# Reshaping a minibinder against peptidyl-prolyl cis-trans isomerase C

Let's begin with the surface our binder covered: a patch of bacterial peptidyl-prolyl cis-trans isomerase C built largely from loops, with contributions from helices and strands. It offered nonpolar side chains, including proline, methionine and phenylalanine, alongside glutamines, lysines and an arginine.

Here is the target: MPKAMARHILVKTEAEAAQLKKRIANGEAFDVLAKKYSTCPSGKKGGDLGEVRPGQMVRSIDLVIFKKPLREVHGPVKSQFGYHLVQVFYRD

And here is the starting binder, a helical design of 76 residues: DEEEEEDDFAYMRFQLPFYLRAMREATSLDELESLFRKAMDDLEIVMEESKRHRRELERMAREVFRVFEARRRRLA

Co-folded model of the target and the binder:
Amino acid sequence: MPKAMARHILVKTEAEAAQLKKRIANGEAFDVLAKKYSTCPSGKKGGDLGEVRPGQMVRSIDLVIFKKPLREVHGPVKSQFGYHLVQVFYRD
Amino acid sequence: DEEEEEDDFAYMRFQLPFYLRAMREATSLDELESLFRKAMDDLEIVMEESKRHRRELERMAREVFRVFEARRRRLA
């Protein structure tokens, strides 16, 4: 079964997610921003999701993790829980 | 629909261990209460849509509450 290693930031609004994405593109560290702003408990560990397998996340995030280019920050991706920024480091 | 229900349930099941660990490691009552509130809010979102996973979601909520109370006593 395929697997990936990924991290994410979850915030309440699309505007907040878009601004964080721009800050990361401008050189700010993803993990630092996750610790400061992510409302997800993984934020306390820099947004680290560890190992993710297909079907463990909502479909829109699952698509990013298993289909989108590695190392790029993707998003904002909407879910019922807010807006996500997702970055994938490794994928089988 | 059924696919959305399964998506939301899977996401919550994936997130639950992160919530429980964060609450067990909380160092202040304010931090603990914020984590608890967020976990329960997320569970409520999923519960409002779930017909097939309600019992499991209720078990998750009871576990969140149990961990919250145990940690709260240690921090009090």
């Amino acid at each position: 079964m395929p697997k990936a290693m990924a991290r994410h930031i979850l915030v309440k609004t699309e505007a907040e997610a878009a601004q964080l994405k721009k800050r990361i593109a401008n050189g700010e560290a993803f993990d630092v921003l996750a610790k400061k702003y992510s409302t997800c408990p993984s934020g306390k560990k820099g947004g680290d999701l560890g190992e993710v397998r297909p079907g463990q996340m909502v479909r829109s995030i699952d698509l990013v993790i298993f289909k989108k280019p590695l190392r790029e920050v993707h998003g904002p991706v909407k879910s019922q829980f807010g807006y996500h920024l997702v970055q994938v480091f490794y994928r089988d | 629909d059924e696919e959305e229900e399964e998506d939301d349930f899977a996401y919550m099941r994936f997130q639950l261990p992160f919530y429980l660990r964060a609450m067990r490691e909380a160092t202040s009552l304010d931090e603990l209460e914020s984590l608890f509130r967020k976990a329960m809010d997320d569970l409520e979102i999923v519960m409002e849509e779930s017909k097939r996973h309600r019992r499991e979601l209720e078990r998750m909520a009871r576990e969140v509450f149990r961990v919250f109370e145990a940690r709260r006593r240690r921090l009090a």

Every structure and outcome I describe was computed, so treat them as plausible predictions that nobody has measured. Each mutant was made from the running best and compared with it, and only improvements were carried forward. Mutated positions always belong to the binder.

## E to R at position 31

With E to R at position 31, predicted recognition of the target was poorer. Binder E31, on helix 2, had formed a salt bridge with target K44, and the mutant could not be placed reliably. Arginine probably turned an attraction into a repulsion.

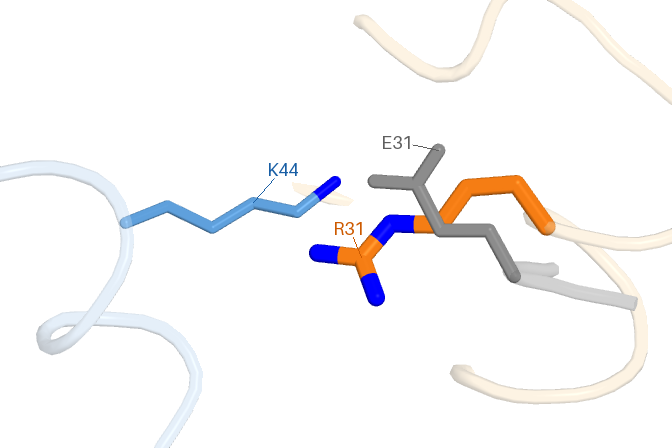
E to R at position 31 beside target K44, with the old side chain gray, the new one orange and target residues blue. Each close-up shows one of several predicted models, with close polar atoms joined by dashes; the text counts only contacts that most of the models share.

## D to L at position 8

Honestly, the mutant with D to L at position 8 looked like an improvement in the model. On helix 1, aspartate had only grazed target V58, Q80 and F81, whereas leucine settled against the last two. That nonpolar contact apparently outweighed a lost hydrogen bond from binder E49 to target Q80. This became the running best.

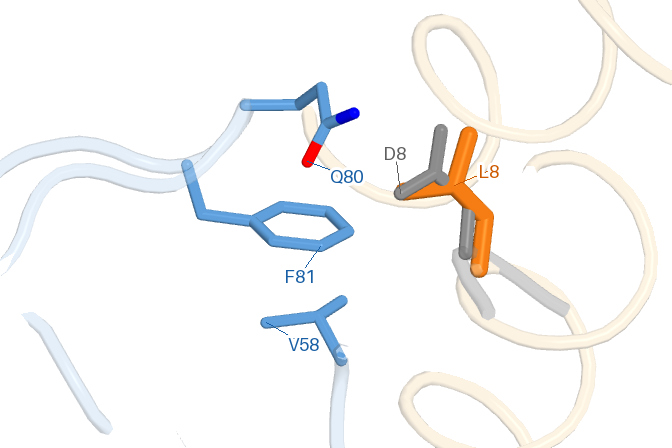
D to L at position 8, with target V58, Q80 and F81.

## K to M at position 38

When the binder took on K to M at position 38, its predicted engagement was impaired. Lysine had rested against target T39, and methionine reached target C40 as well, but binder A10 lost contact with target Q56. Perhaps lysine's charged tip suited this polar spot better.

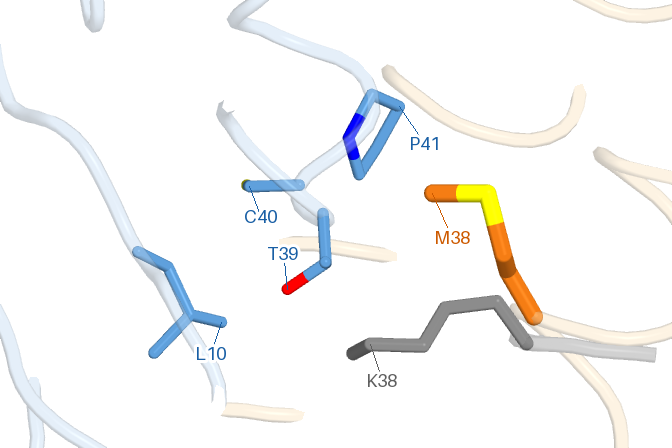
K to M at position 38, with target T39 and C40.

## Y to V at position 11

The binder with Y to V at position 11 was expected to bind far less avidly than the running best. Tyrosine had spanned target M57, V58, F81 and H84; with valine, no trustworthy arrangement emerged. Presumably the short side chain could not fill the ring's space.

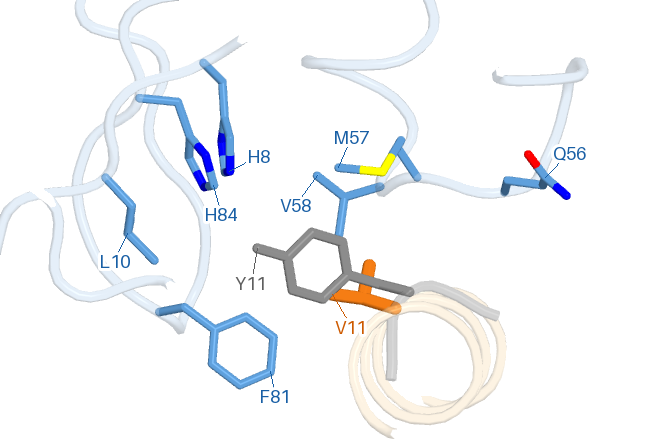
Y to V at position 11, with target M57, V58, F81 and H84.

## V to M at position 46

Computed affinity following V to M at position 46 turned out much lower. Valine had sat against target F81, and the mutant's placement was uncertain. I suspect there was too little room for a longer side chain.

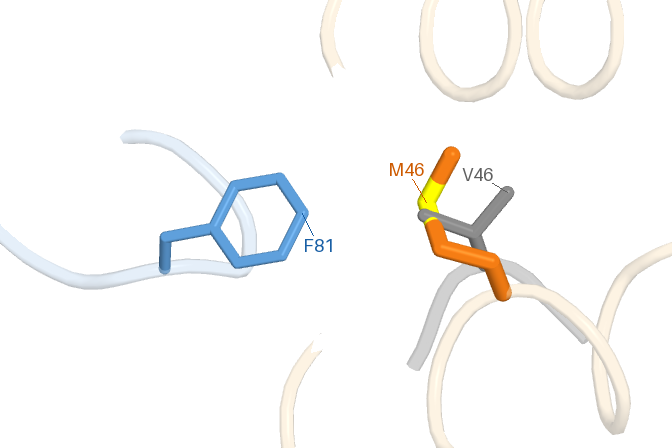
V to M at position 46, with target F81.

## K to L at position 38

Our model estimated that K to L at position 38 diminished binding. Leucine kept the contact with target T39, but binder A10 parted from target Q56, and binder Y11 from target H84. Like methionine, it suggested that nonpolar bulk could not replace lysine here.

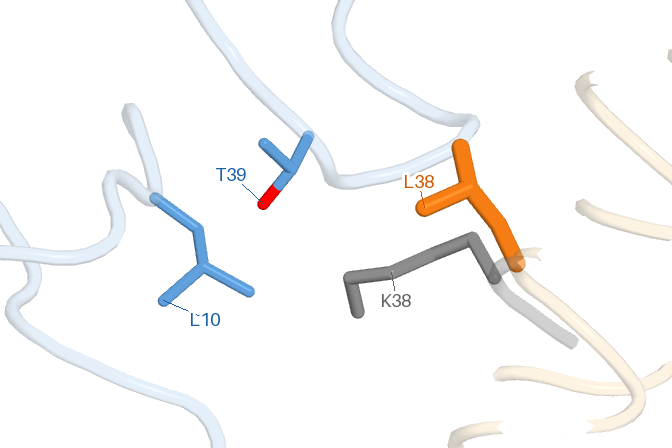
K to L at position 38, with target L10 and T39.

## D to E at position 7 and S to R at position 34

In the mutant combining D to E at position 7 with S to R at position 34, predicted recognition was better. Glutamate did what aspartate had done: it lay against target V58 and R59, forming a salt bridge to that arginine and a hydrogen bond to its backbone. Position 34 had no lasting target contact before or after. So the contacts did not explain the gain, and we cannot credit either mutation alone. Both entered the running best.

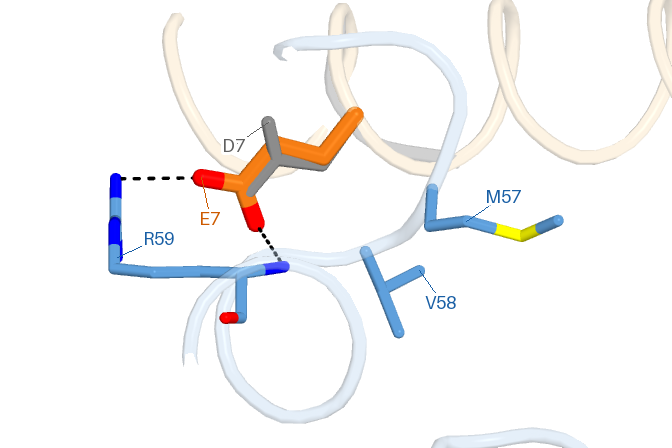
D to E at position 7, with target M57, V58 and R59.

## Y to F at position 19

Honestly, Y to F at position 19 looked like a wash in the prediction. Both rings leaned on target P41, suggesting that the hydroxyl added little to this familiar pairing of an aromatic ring with proline. Tyrosine stayed.

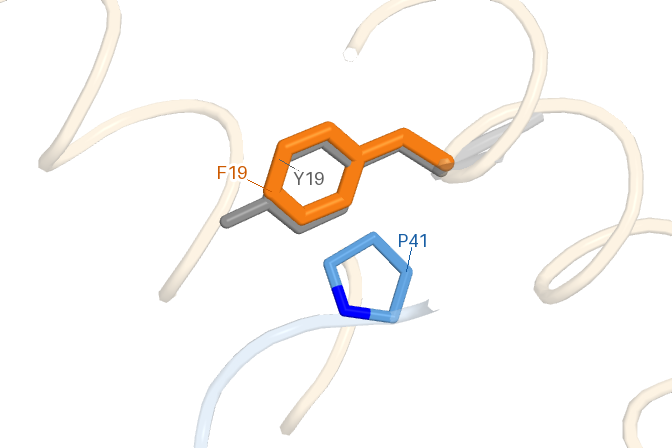
Y to F at position 19, with target P41.

## K to L at position 38, revisited

When the updated running best took on K to L at position 38, its modelled engagement was impaired. Both side chains touched target T39, and this time nothing else shifted to explain the loss. Again, lysine's charge may have mattered.

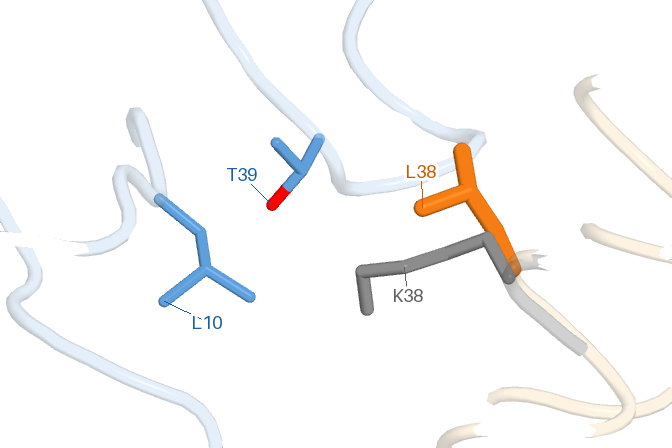
K to L at position 38, with target L10 and T39.

## R to Q at position 71

The binder with R to Q at position 71 was predicted to bind about as avidly as the running best. Neither side chain, over on helix 3, held on to the target, which probably explains the indifference. Arginine remained.

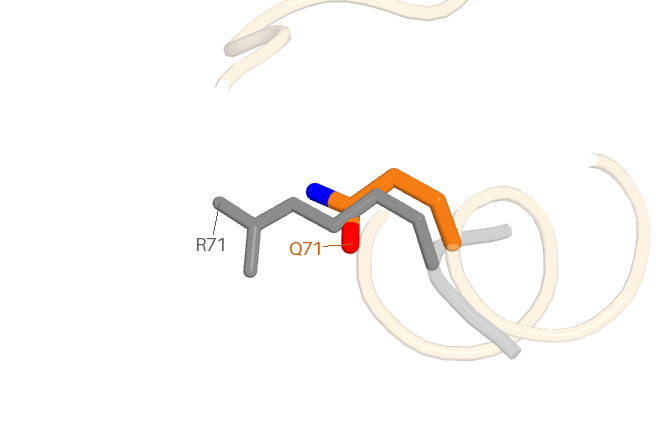
R to Q at position 71, with no target residue near enough to draw.

## A to L at position 10

Predicted affinity following A to L at position 10 turned out far lower. Alanine had nestled against target Q56, while leucine merely brushed target G55 and Q56, and binder F14 lost target V52. The extra bulk may have nudged helix 1 away.

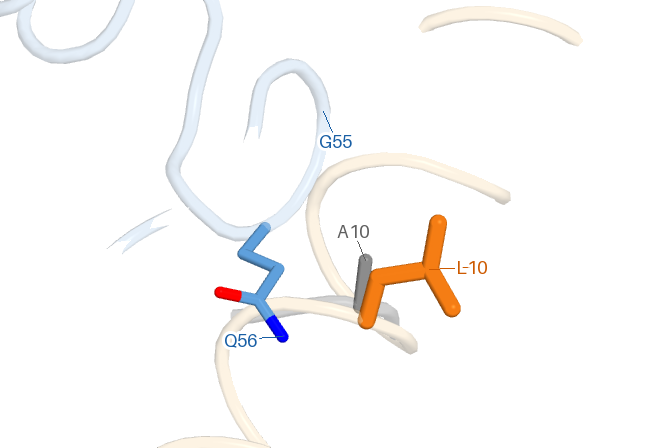
A to L at position 10, with target G55 and Q56.

## P to R at position 17 and D to G at position 41

Our model estimated that P to R at position 17, together with D to G at position 41, diminished binding. Neither original residue had consistently touched the target. Arginine only skimmed target L49 and E51, and glycine added no contact. Glycine may have loosened helix 2, but we cannot separate the two effects.

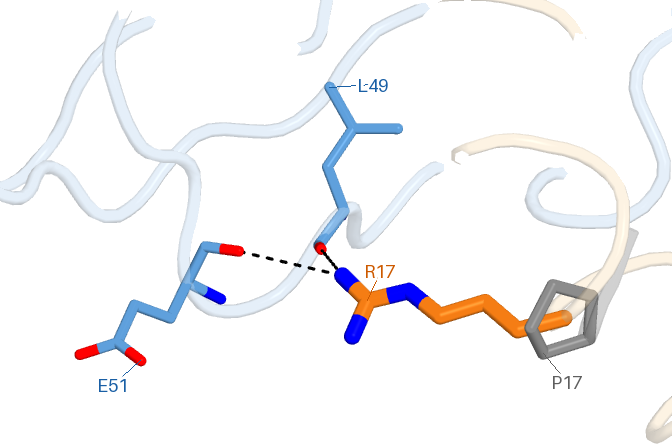
P to R at position 17, with target L49 and E51.

## L to N at position 8

With L to N at position 8, computed recognition was poorer. Asparagine kept leucine's contact with target F81 but lost target Q80, which regained its hydrogen bond from binder E49. Remember that aspartate also trailed leucine, so this site seemed to prefer a nonpolar side chain.

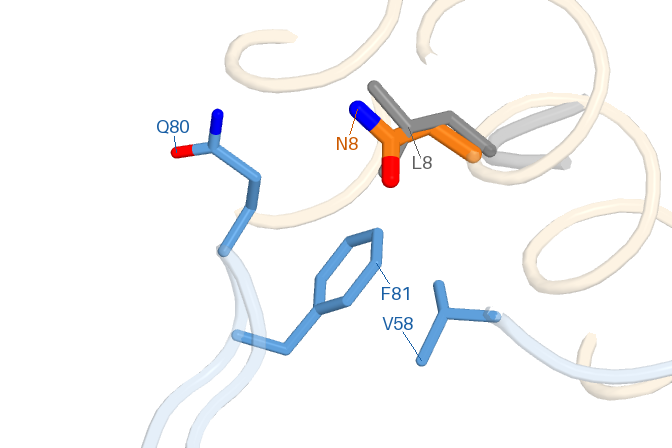
L to N at position 8, with target V58, Q80 and F81.

## A to W at position 22

Frankly, A to W at position 22 looked like a big step backward in the model. Alanine had lightly touched target P41 and K44, and the mutant found no convincing fit. Tryptophan was probably too large for the gap.

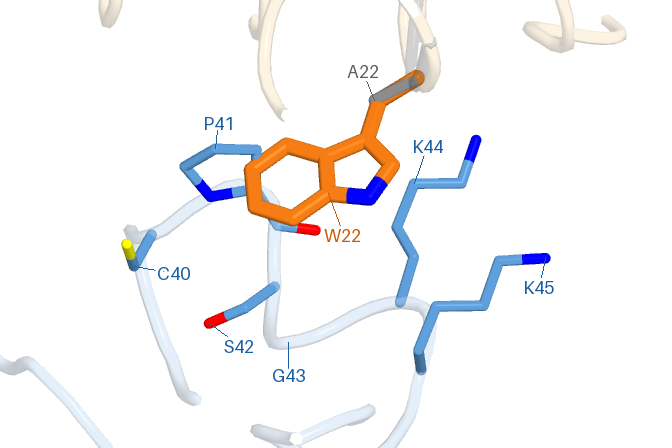
A to W at position 22, overlaid on the earlier design's pose, with target residues C40 through K45.

## Q to I at position 15

When the binder took on Q to I at position 15, its predicted engagement was greatly enhanced. Glutamine had made only glancing contact with target H8, C40, P41 and L49; isoleucine packed against that cysteine. A nonpolar side chain likely suited these mostly nonpolar neighbours, enough to outweigh a lost salt bridge between binder E25 and target K45. This became the running best.

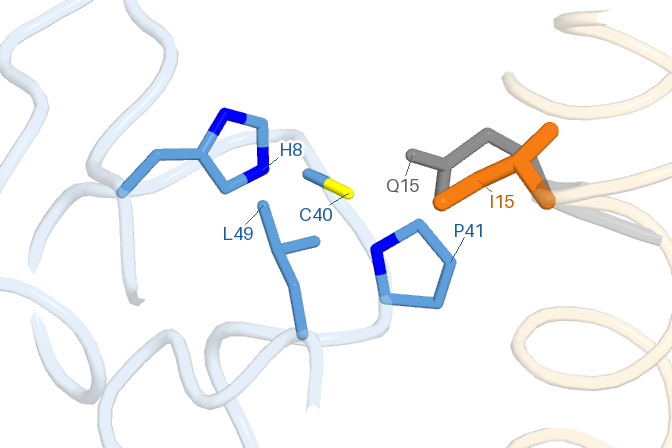
Q to I at position 15, with target H8, C40, P41 and L49.

## I to W at position 45

The binder with I to W at position 45 was expected to bind much less avidly than the running best. Isoleucine had rested on target F81, and tryptophan added target Q80. Binder I15 also reached target P41, and binder E25 recovered its salt bridge. But binder V46 lost target F81, suggesting that the large ring disturbed a close fit.

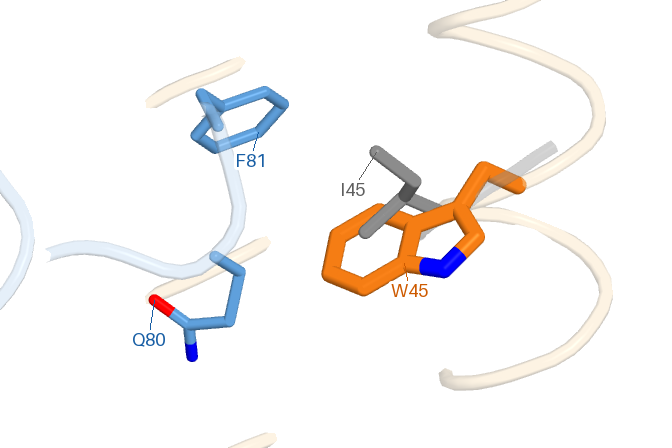
I to W at position 45, with target Q80 and F81.

## I to Q at position 45

Modelled affinity following I to Q at position 45 turned out far lower. Glutamine kept target F81 and added target Q80, even hydrogen bonding to its backbone. Binder E25 regained its salt bridge, while binder F14 lost target V52. Polar gains apparently could not replace isoleucine's compact, nonpolar fit.

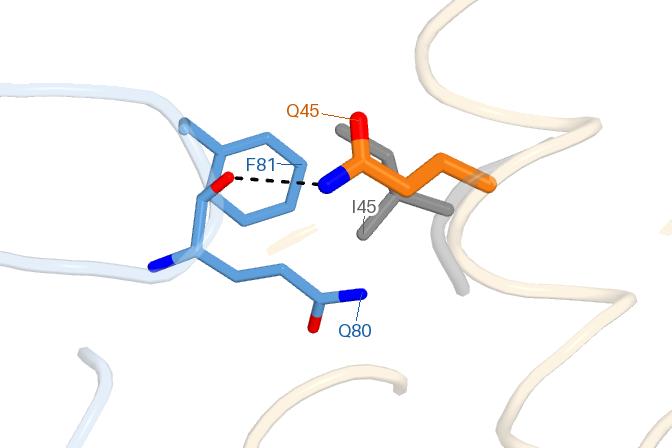
I to Q at position 45, with target Q80 and F81.

## The mutations carried forward

The overall best combined D to E at position 7, D to L at position 8, Q to I at position 15 and S to R at position 34. It was predicted to be far better than the start, with a confidently modelled interface.

Here is its sequence: DEEEEEELFAYMRFILPFYLRAMREATSLDELERLFRKAMDDLEIVMEESKRHRRELERMAREVFRVFEARRRRLA

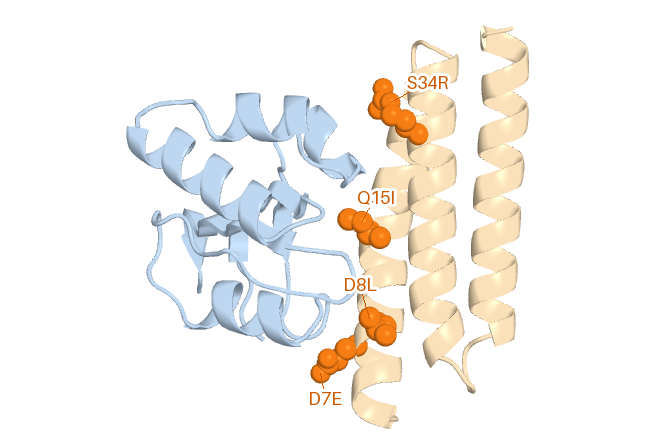
The final complex, with the target pale blue, the binder pale orange and side chains that differ from the start as orange spheres.

So what did this target want? On binder helix 1, the predictions favored nonpolar L8 against target Q80 and F81, aromatic Y11 against target M57 and F81, and nonpolar I15 against target C40. Binder F14 and F18 made broad contacts but were never varied, and either tyrosine or phenylalanine served at position 19.

On binder helix 2, they favored compact I45 and V46 around target F81, and lysine at position 38. Acidic side chains at binder positions 7 and 31 faced target R59 and K44, although in the final model binder E7 kept its backbone hydrogen bond and packing without the salt bridge.

The predictions argued against adding bulk at binder positions 10, 22, 45 and 46, shrinking position 11, reversing the charge at 31, making 38 nonpolar, or placing polar side chains at 8, 15 and 45. Above all, they favored nonpolar side chains sized to the space available.